# Stepwise mutation of a nanobody against a DUF4242 domain-containing protein

Target, a bacterial DUF4242 domain-containing protein: MKVFMADRNLPGITMDQLAGAQQAAIQKSQDSTEQGRPVKYLRSMYVPGDDRCMCLFEAESPDDVRRVNDEAGIPYERVVEAHDLAPRS

Starting nanobody, numbered sequentially along the chain: QLQLVETGGGLVKPGGSLRLSCVVSGFPIGNLGLAWVRQAPGKELEWVSSIYAIIGLTYYEDSVKGRFTISTDNAKNTLYLQMSSLKPEDTAVYYCARRLGYLKDAGFDHWGQGTQVTVSS

Folding the sequences together gives this model.
């Protein structure tokens, strides 16, 4: 599976709303996987100065990620392939 | 079948208030991205406000911020637009619309028939 980024501007969102959005994305990713379209929520980065939230998912296609975000009710500007570059441990 | 029906328009003096309603049938309102869009005489459609009810976010076009409030009532399956401090430039037909998905630039796939708001001295 590939990694995708859902990139979004969420002006005015609070940390409580972000937590709720995260829980919805996790639940809808699990629902998608149970229906035979594997999606795994990985993590999000929120930049409060820009109201920007970047959410990483594992999936087979970007359409599966778009569907999960649509079903979670979370707006996004784009869904694009990304590489999650972690430091070596 | 999804249907959207607007009511609450009318004639009001500048500085007045109106509340528009959009009754949604055929689908639970909580599962929809919804917006108000208006068209003034001789002008193009103008987005006014959106609500993303699941995450609880609301957005407003700059000229209506602080004057208009978008909300939903899930028990009545109804979308509202509370308008206050109305100005003549708010004169328009107001439409309730469902967003086509949650992509920011996605259009609208369902529209009501509209309700006329006229702000005149």
């Amino acid at each position: 599976m590939k990694v995708f980024m859902a990139d979004r501007n969420l002006p005015g969102i609070t940390m409580d709303q972000l937590a709720g959005a995260q829980q919805a994305a996790i639940q809808k990713s699990q629902d998608s996987t149970e229906q035979g379209r594997p999606v795994k929520y990985l993590r999000s980065m929120y930049v409060p100065g820009d109201d920007r939230c970047m959410c990483l998912f594992e999936a087979e296609s970007p359409d599966d990620v778009r569907r999960v975000n649509d079903e979670a009710g979370i707006p996004y500007e784009r869904v694009v392939e990304a590489h999650d570059l972690a430091p070596r441990s | 079948q999804l249907q959207l029906v607007e009511t609450g328009g009318g004639l009001v003096k500048p500085g007045g208030s109106l509340r528009l309603s959009c009754v949604v049938s055929g689908f639970p309102i909580g599962n929809l991205g919804l917006a108000w869009v208006r068209q003034a005489p001789g002008k193009e459609l103008e987005w006014v406000s959106s609500i993303y009810a699941i995450i609880g976010l609301t957005y407003y076009e700059d000229s209506v911020k602080g004057r208009f409030t978008i909300s939903t009532d899930n028990a009545k399956n109804t979308l509202y637009l509370q308008m206050s401090s109305l100005k003549p430039e708010d004169t328009a037909v107001y439409y309730c619309a469902r967003r086509l998905g949650y992509l920011k630039d996605a259009g609208f796939d369902h529209w009501g028939q509209g309700t006329q708001v006229t702000v005149s001295s």

All structures and binding effects are model predictions, and experiments might show otherwise.

## Step 1. I55V/D105T/A106L

With I55V/D105T/A106L installed, the nanobody is predicted to be an inferior binder. In the starting design, CDR2 residue Ile55 rests against target Ala21 and Ile74, while CDR3 residues Asp105 and Ala106 make no lasting contact. Valine shortens the hydrophobic reach, but the variant cannot be placed reliably, so the cause is unresolved.

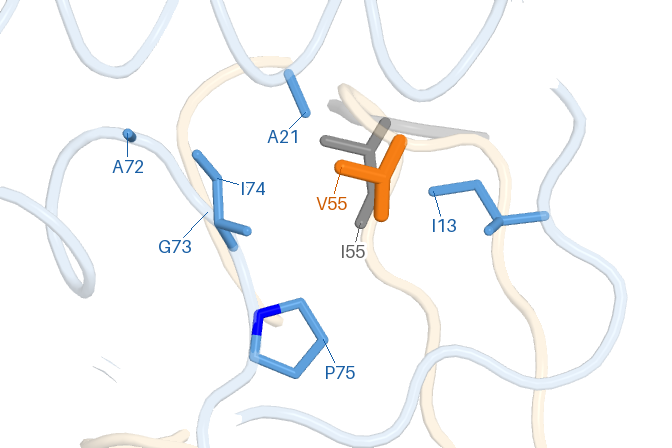
I55V, with the old side chain gray, the new one orange and target residues, including Ala21 and Ile74, blue. Dashes in these pictures mark polar contacts in a single prediction; the text follows the consensus of the predictions, so the two can differ.

## Step 2. I55V/L103P

In this binder, I55V/L103P reduces predicted binding. CDR3 residue Leu103 originally lies against target Tyr76 and Glu77. Proline shortens that side chain and constrains the backbone, although no dependable complex emerges to show which mutation matters.

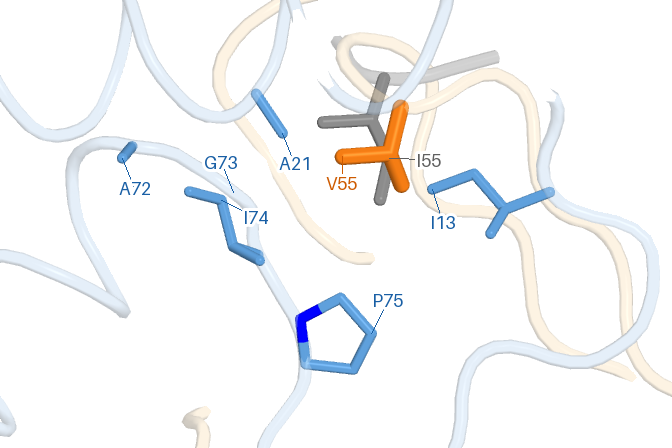
I55V near target Ile13, Ala21 and Ile74.

## Step 3. Y52L/I54Q

The Y52L/I54Q variant is expected to bind far less avidly than the running best. Binder Tyr52 meets target Pro75, and binder Ile54 meets target Ala72. The variant's placement is uncertain, but removing a ring and adding a polar amide may suit this nonpolar patch poorly.

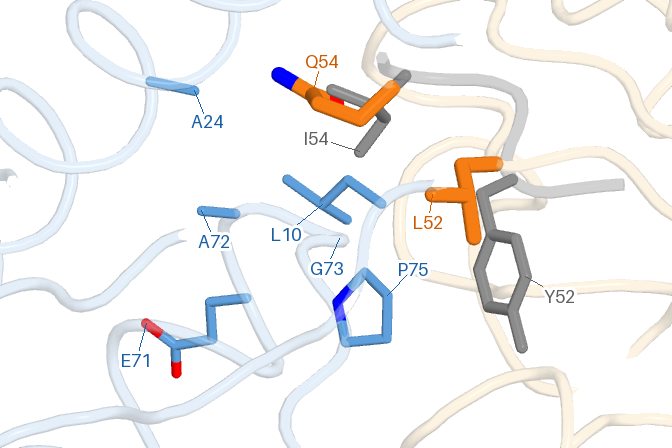
Y52L/I54Q near target Ala72 and Pro75.

## Step 4. Y102D/L103P

Y102D/L103P: a worse binder, by prediction. Binder Tyr102 spreads across target Asp70 and Gly73 through Tyr76, with backbone hydrogen bonds to Asp70 and Tyr76. Aspartate would cover less surface and bring negative charge near target Asp70 and Glu77, though no reliable pose supports this explanation.

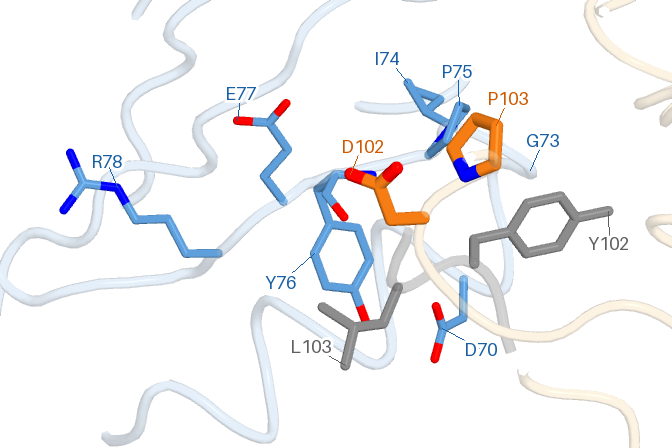
Y102D/L103P laid onto the earlier pose, near target Asp70, Tyr76 and Glu77.

## Step 5. Y52H/I55L

When Y52H/I55L is applied, modelled binding weakens sharply, and no clear binding mode remains. Histidine offers target Pro75 a smaller, more polar ring, while leucine alters the branching beside target Ala21 and Ile74. Either could spoil the fit.

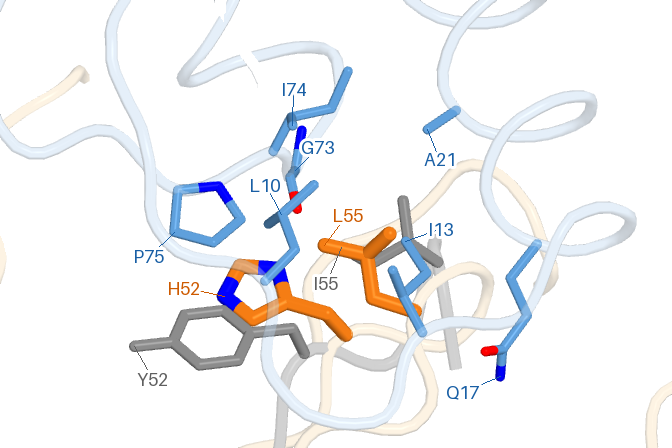
Y52H/I55L near target Ala21, Ile74 and Pro75.

## Step 6. Y102G/L103P

For Y102G/L103P, the computed verdict is an equivalent binder. Binder Gly102 keeps the backbone bond to target Tyr76, and Pro103 only grazes target Pro75. Binder Ile54 leaves target Ala72, and Lys104 loses its bond to target Tyr76 and its packing with Glu77. In apparent compensation, binder Tyr59 bonds to the target's Asn9 backbone, while Leu100 and Gly101 engage target Asp70. The starting design remains the running best.

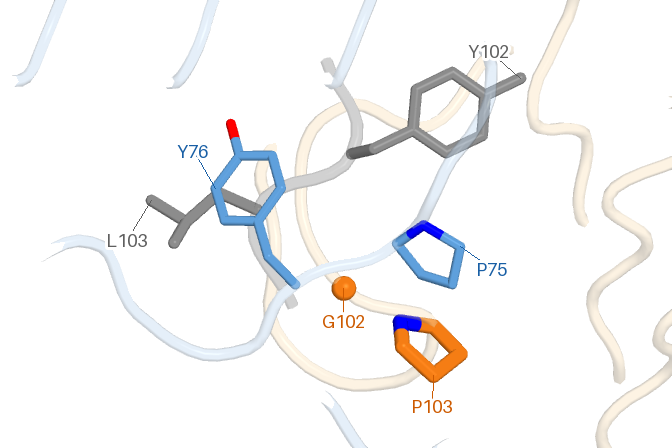
Y102G/L103P near target Pro75 and Tyr76, with the old binder laid onto the new pose.

## Step 7. I54L/Y102I/L103W

With I54L/Y102I/L103W installed, the nanobody is predicted to be markedly inferior. Isoleucine removes the broad ring at binder position 102, tryptophan may crowd target Tyr76 and Glu77, and leucine reshapes the side chain facing target Ala72. Without a trustworthy pose, these explanations remain tentative.

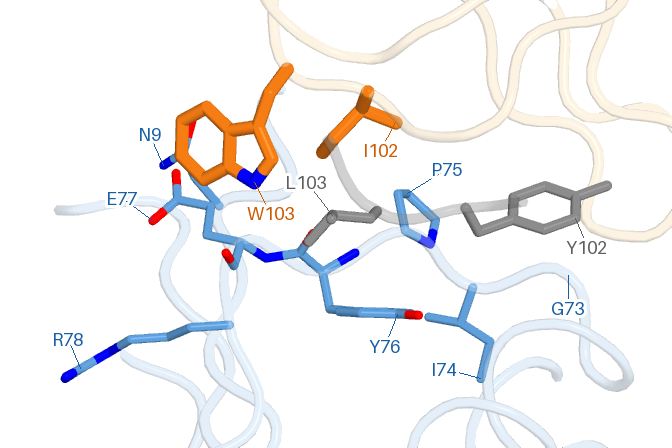
Y102I/L103W laid onto the earlier pose, near target Pro75, Tyr76 and Glu77.

## Step 8. I55V/Y102F/K104S

In this binder, I55V/Y102F/K104S lowers computed affinity and leaves the pose undetermined. Phenylalanine keeps the ring, but serine cannot reproduce the salt bridge from binder Lys104 to target Glu77. The lost charge may contribute, though it is not tested alone.

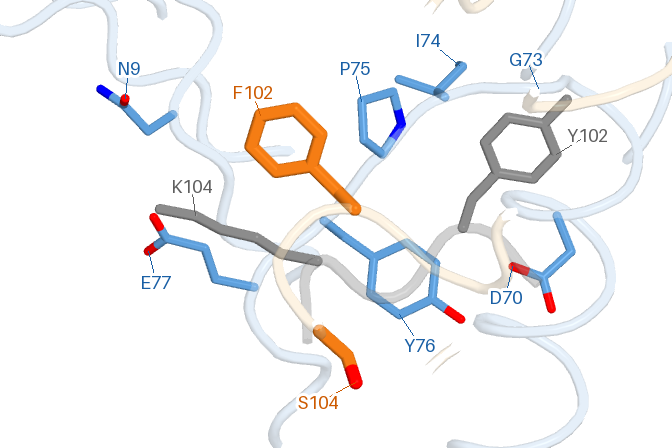
Y102F/K104S laid onto the earlier pose, near target Tyr76 and Glu77.

## Step 9. Y102K/L103P

The Y102K/L103P variant is expected to bind less avidly than the running best. Lysine could complement the target's nearby acidic residues, yet no convincing complex forms. Positive charge at binder position 102 appears insufficient in this background.

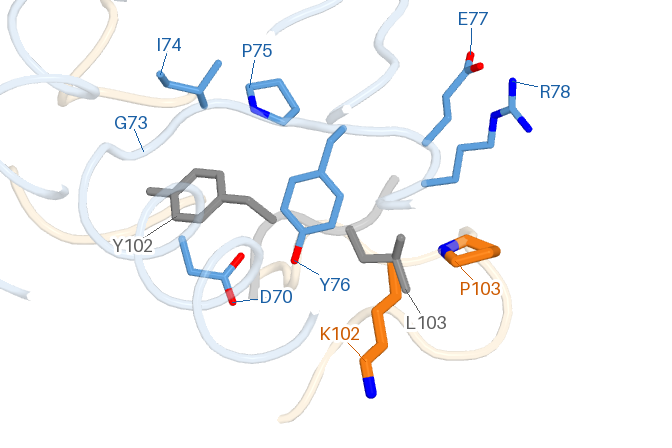
Y102K/L103P laid onto the earlier pose, near target Asp70 and Glu77.

## Step 10. Y52F/L103P

Y52F/L103P: weaker predicted binding. The ring facing target Pro75 loses only its hydroxyl, while proline replaces the leucine beside target Tyr76 and Glu77. The variant has no settled placement, and the two effects cannot be separated.

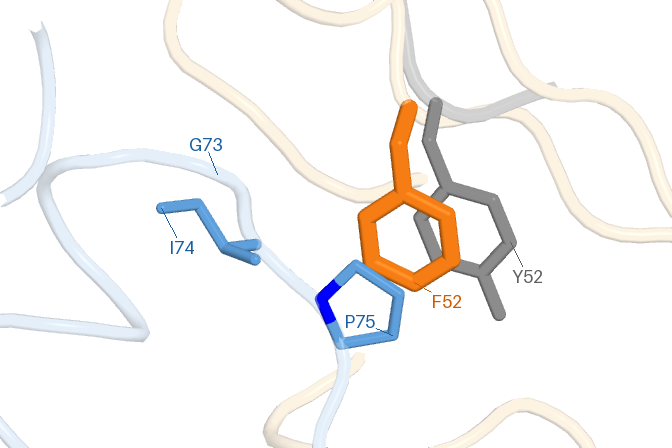
Y52F near target Gly73, Ile74 and Pro75.

## Step 11. G56L/Y59M

When G56L/Y59M is applied, binding is predicted to weaken. The backbone of binder Gly56 originally bonds to target Gln17, and Tyr59 leans on target Pro11. Leucine may strain the loop and methionine lacks a flat ring, but the new geometry is too uncertain to judge.

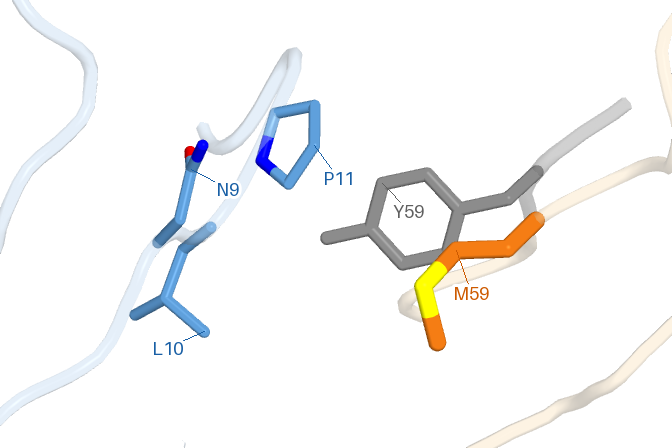
Y59M near target Asn9, Leu10 and Pro11.

## Step 12. R99K/Y102K/L103P

For R99K/Y102K/L103P, the computed verdict is a greatly improved binder, which becomes the running best. Binder Lys102 retains the backbone bond to target Tyr76 and lies against acidic Glu77, while Pro103 sits on target Pro75. Binder Ile55 gains contact with target Ile13 and a backbone bond to Gln17, and Leu100 reaches target Asp70. Binder Ile54 and Lys104 lose the same contacts as in step 6.

Only R99K distinguishes this variant from step 9, so it is decisive in this combination. Neither arginine nor lysine there touches the target consistently, which suggests an indirect effect on CDR3 shape.

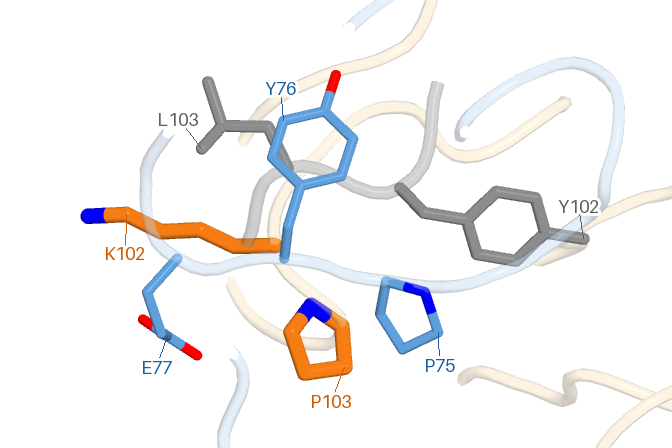
Y102K/L103P near target Pro75, Tyr76 and Glu77, with the old binder laid onto the new pose.

## Step 13. I29V/A106L

With I29V/A106L installed, the nanobody is predicted to be a superior binder, and both mutations are carried forward. Binder positions 29 (CDR1) and 106 (CDR3) make no persistent target contact before or after, so contacts do not explain the gain.

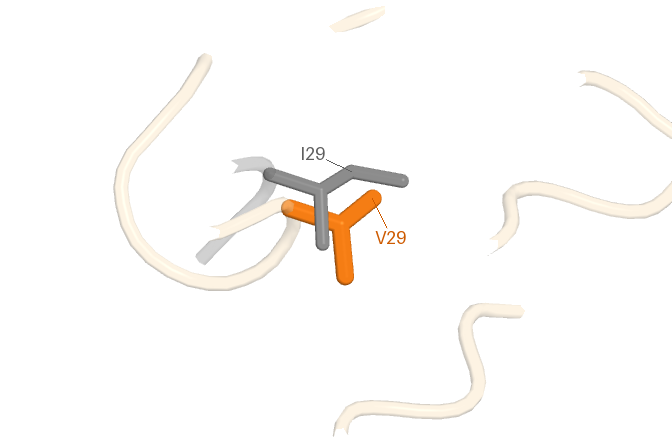
I29V, with no target residue close enough to draw.

## Step 14. I55F/L100Y

In this binder, I55F/L100Y greatly reduces modelled binding. Binder Phe55 keeps target Ala21 but exchanges Ile13, Pro75 and the Gln17 bond for Gly73 and Ile74. Binder Tyr100 still meets target Asp70. The pose shifts, bringing binder Leu57 onto target Pro75 and breaking the backbone pairing of Gly101 and Lys102 with target Tyr76. The added aromatic bulk may displace the loops.

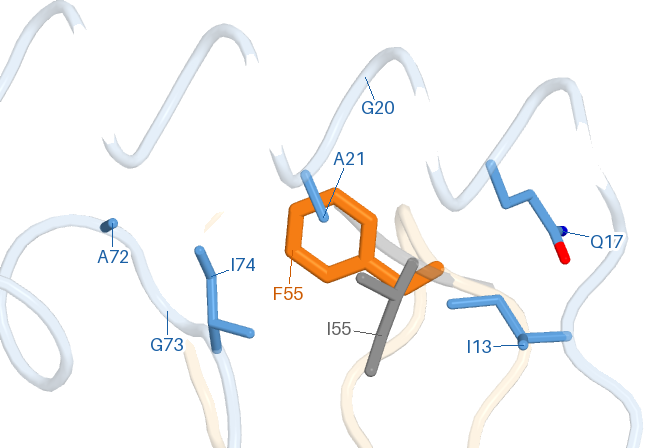
I55F near target Ala21, Gly73 and Ile74.

## Step 15. G56R/L100V

The G56R/L100V variant is expected to bind less avidly than the running best. Binder Arg56, like glycine, only brushes target Gln17, and Val100 stays against target Asp70. Backbone pairing with target Tyr76 gives way to a different bond from binder Gly101, while Tyr52 and Ile55 gain packing with target Gly73 and Gln17, respectively. These mixed changes do not clearly explain the loss.

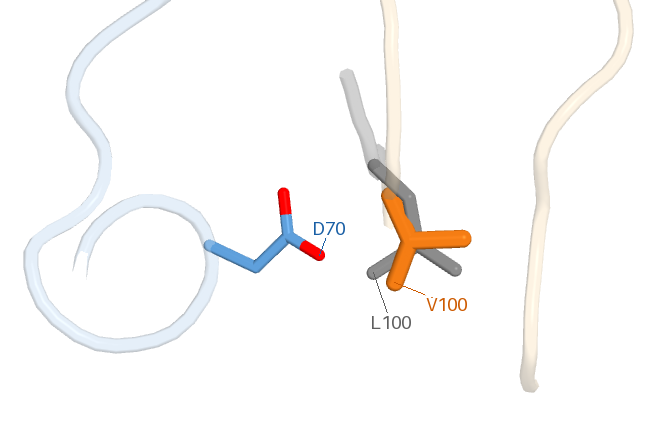
L100V beside target Asp70.

## Step 16. I55V/F108V

I55V/F108V: a better predicted binder, and the new running best. Binder Val55 keeps target Ile13 and Pro75 but releases Ala21 and Gln17, while position 108 has no stable target contact in either form. Binder Tyr59 loses its bond to target Asn9.

The bonds to target Tyr76 rearrange as in step 15, so that change alone seems to decide neither outcome. I55V also appears in three earlier losing variants, suggesting that the gain depends on F108V or the altered background.

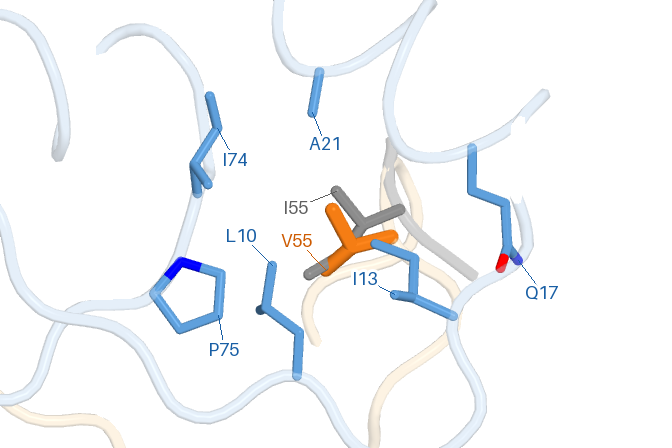
I55V near target Ile13, Ala21 and Pro75.

## Step 17. L57Y/G101M/K102H

When L57Y/G101M/K102H is applied, predicted binding weakens severely, with no credible pose. In the running best, binder Leu57 nestles against target Leu10 and Pro11, the Gly101 backbone bonds to target Asp70 and Tyr76, and Lys102 meets target Glu77. Larger residues at 57 and 101 may obstruct this close approach, and histidine largely forfeits the positive charge.

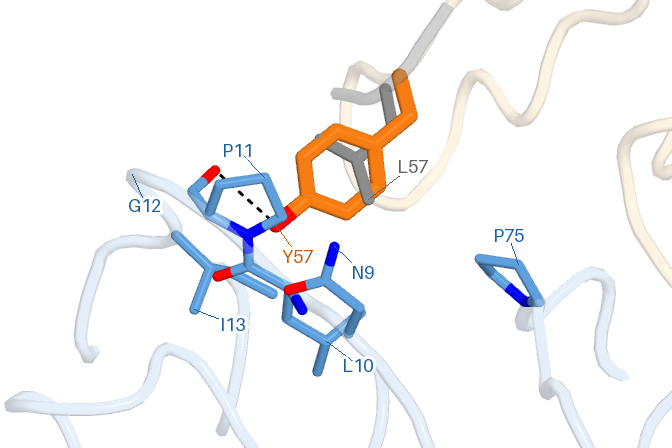
L57Y near target Leu10, Pro11 and Ile13.

## Final design

The best design comes from step 16 and carries I29V/I55V/R99K/Y102K/L103P/A106L/F108V. It is predicted to bind far better than the start, with a confidently modelled interface.

Final sequence: QLQLVETGGGLVKPGGSLRLSCVVSGFPVGNLGLAWVRQAPGKELEWVSSIYAIVGLTYYEDSVKGRFTISTDNAKNTLYLQMSSLKPEDTAVYYCARKLGKPKDLGVDHWGQGTQVTVSS

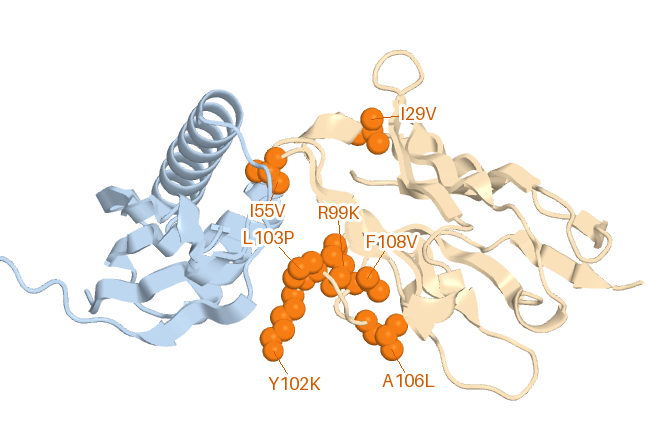
The final complex, with the target pale blue, the binder pale orange and mutated side chains as orange spheres.

## What the predictions favor

In CDR2, the predictions favor hydrophobic contact: aromatic Tyr52 against target Ile74 and Pro75, compact Val55 against target Ile13 and Pro75, and Leu57 against target Leu10 and Pro11. In CDR3, they favor Leu100 beside target Asp70, a glycine at 101 whose backbone reaches target Asp70 and Tyr76, Lys102 beside target Glu77, and Pro103 on target Pro75. The binder's Lys102 and Pro103 pair helps only when Lys99 accompanies it, so residues outside the interface also matter.

The predictions disfavor variants that replace binder Tyr52, add bulk at 55 to 57, 100 or 101, or put an acid at 102. Each of these changes comes with other mutations, so the cautions apply most firmly to the combinations tested.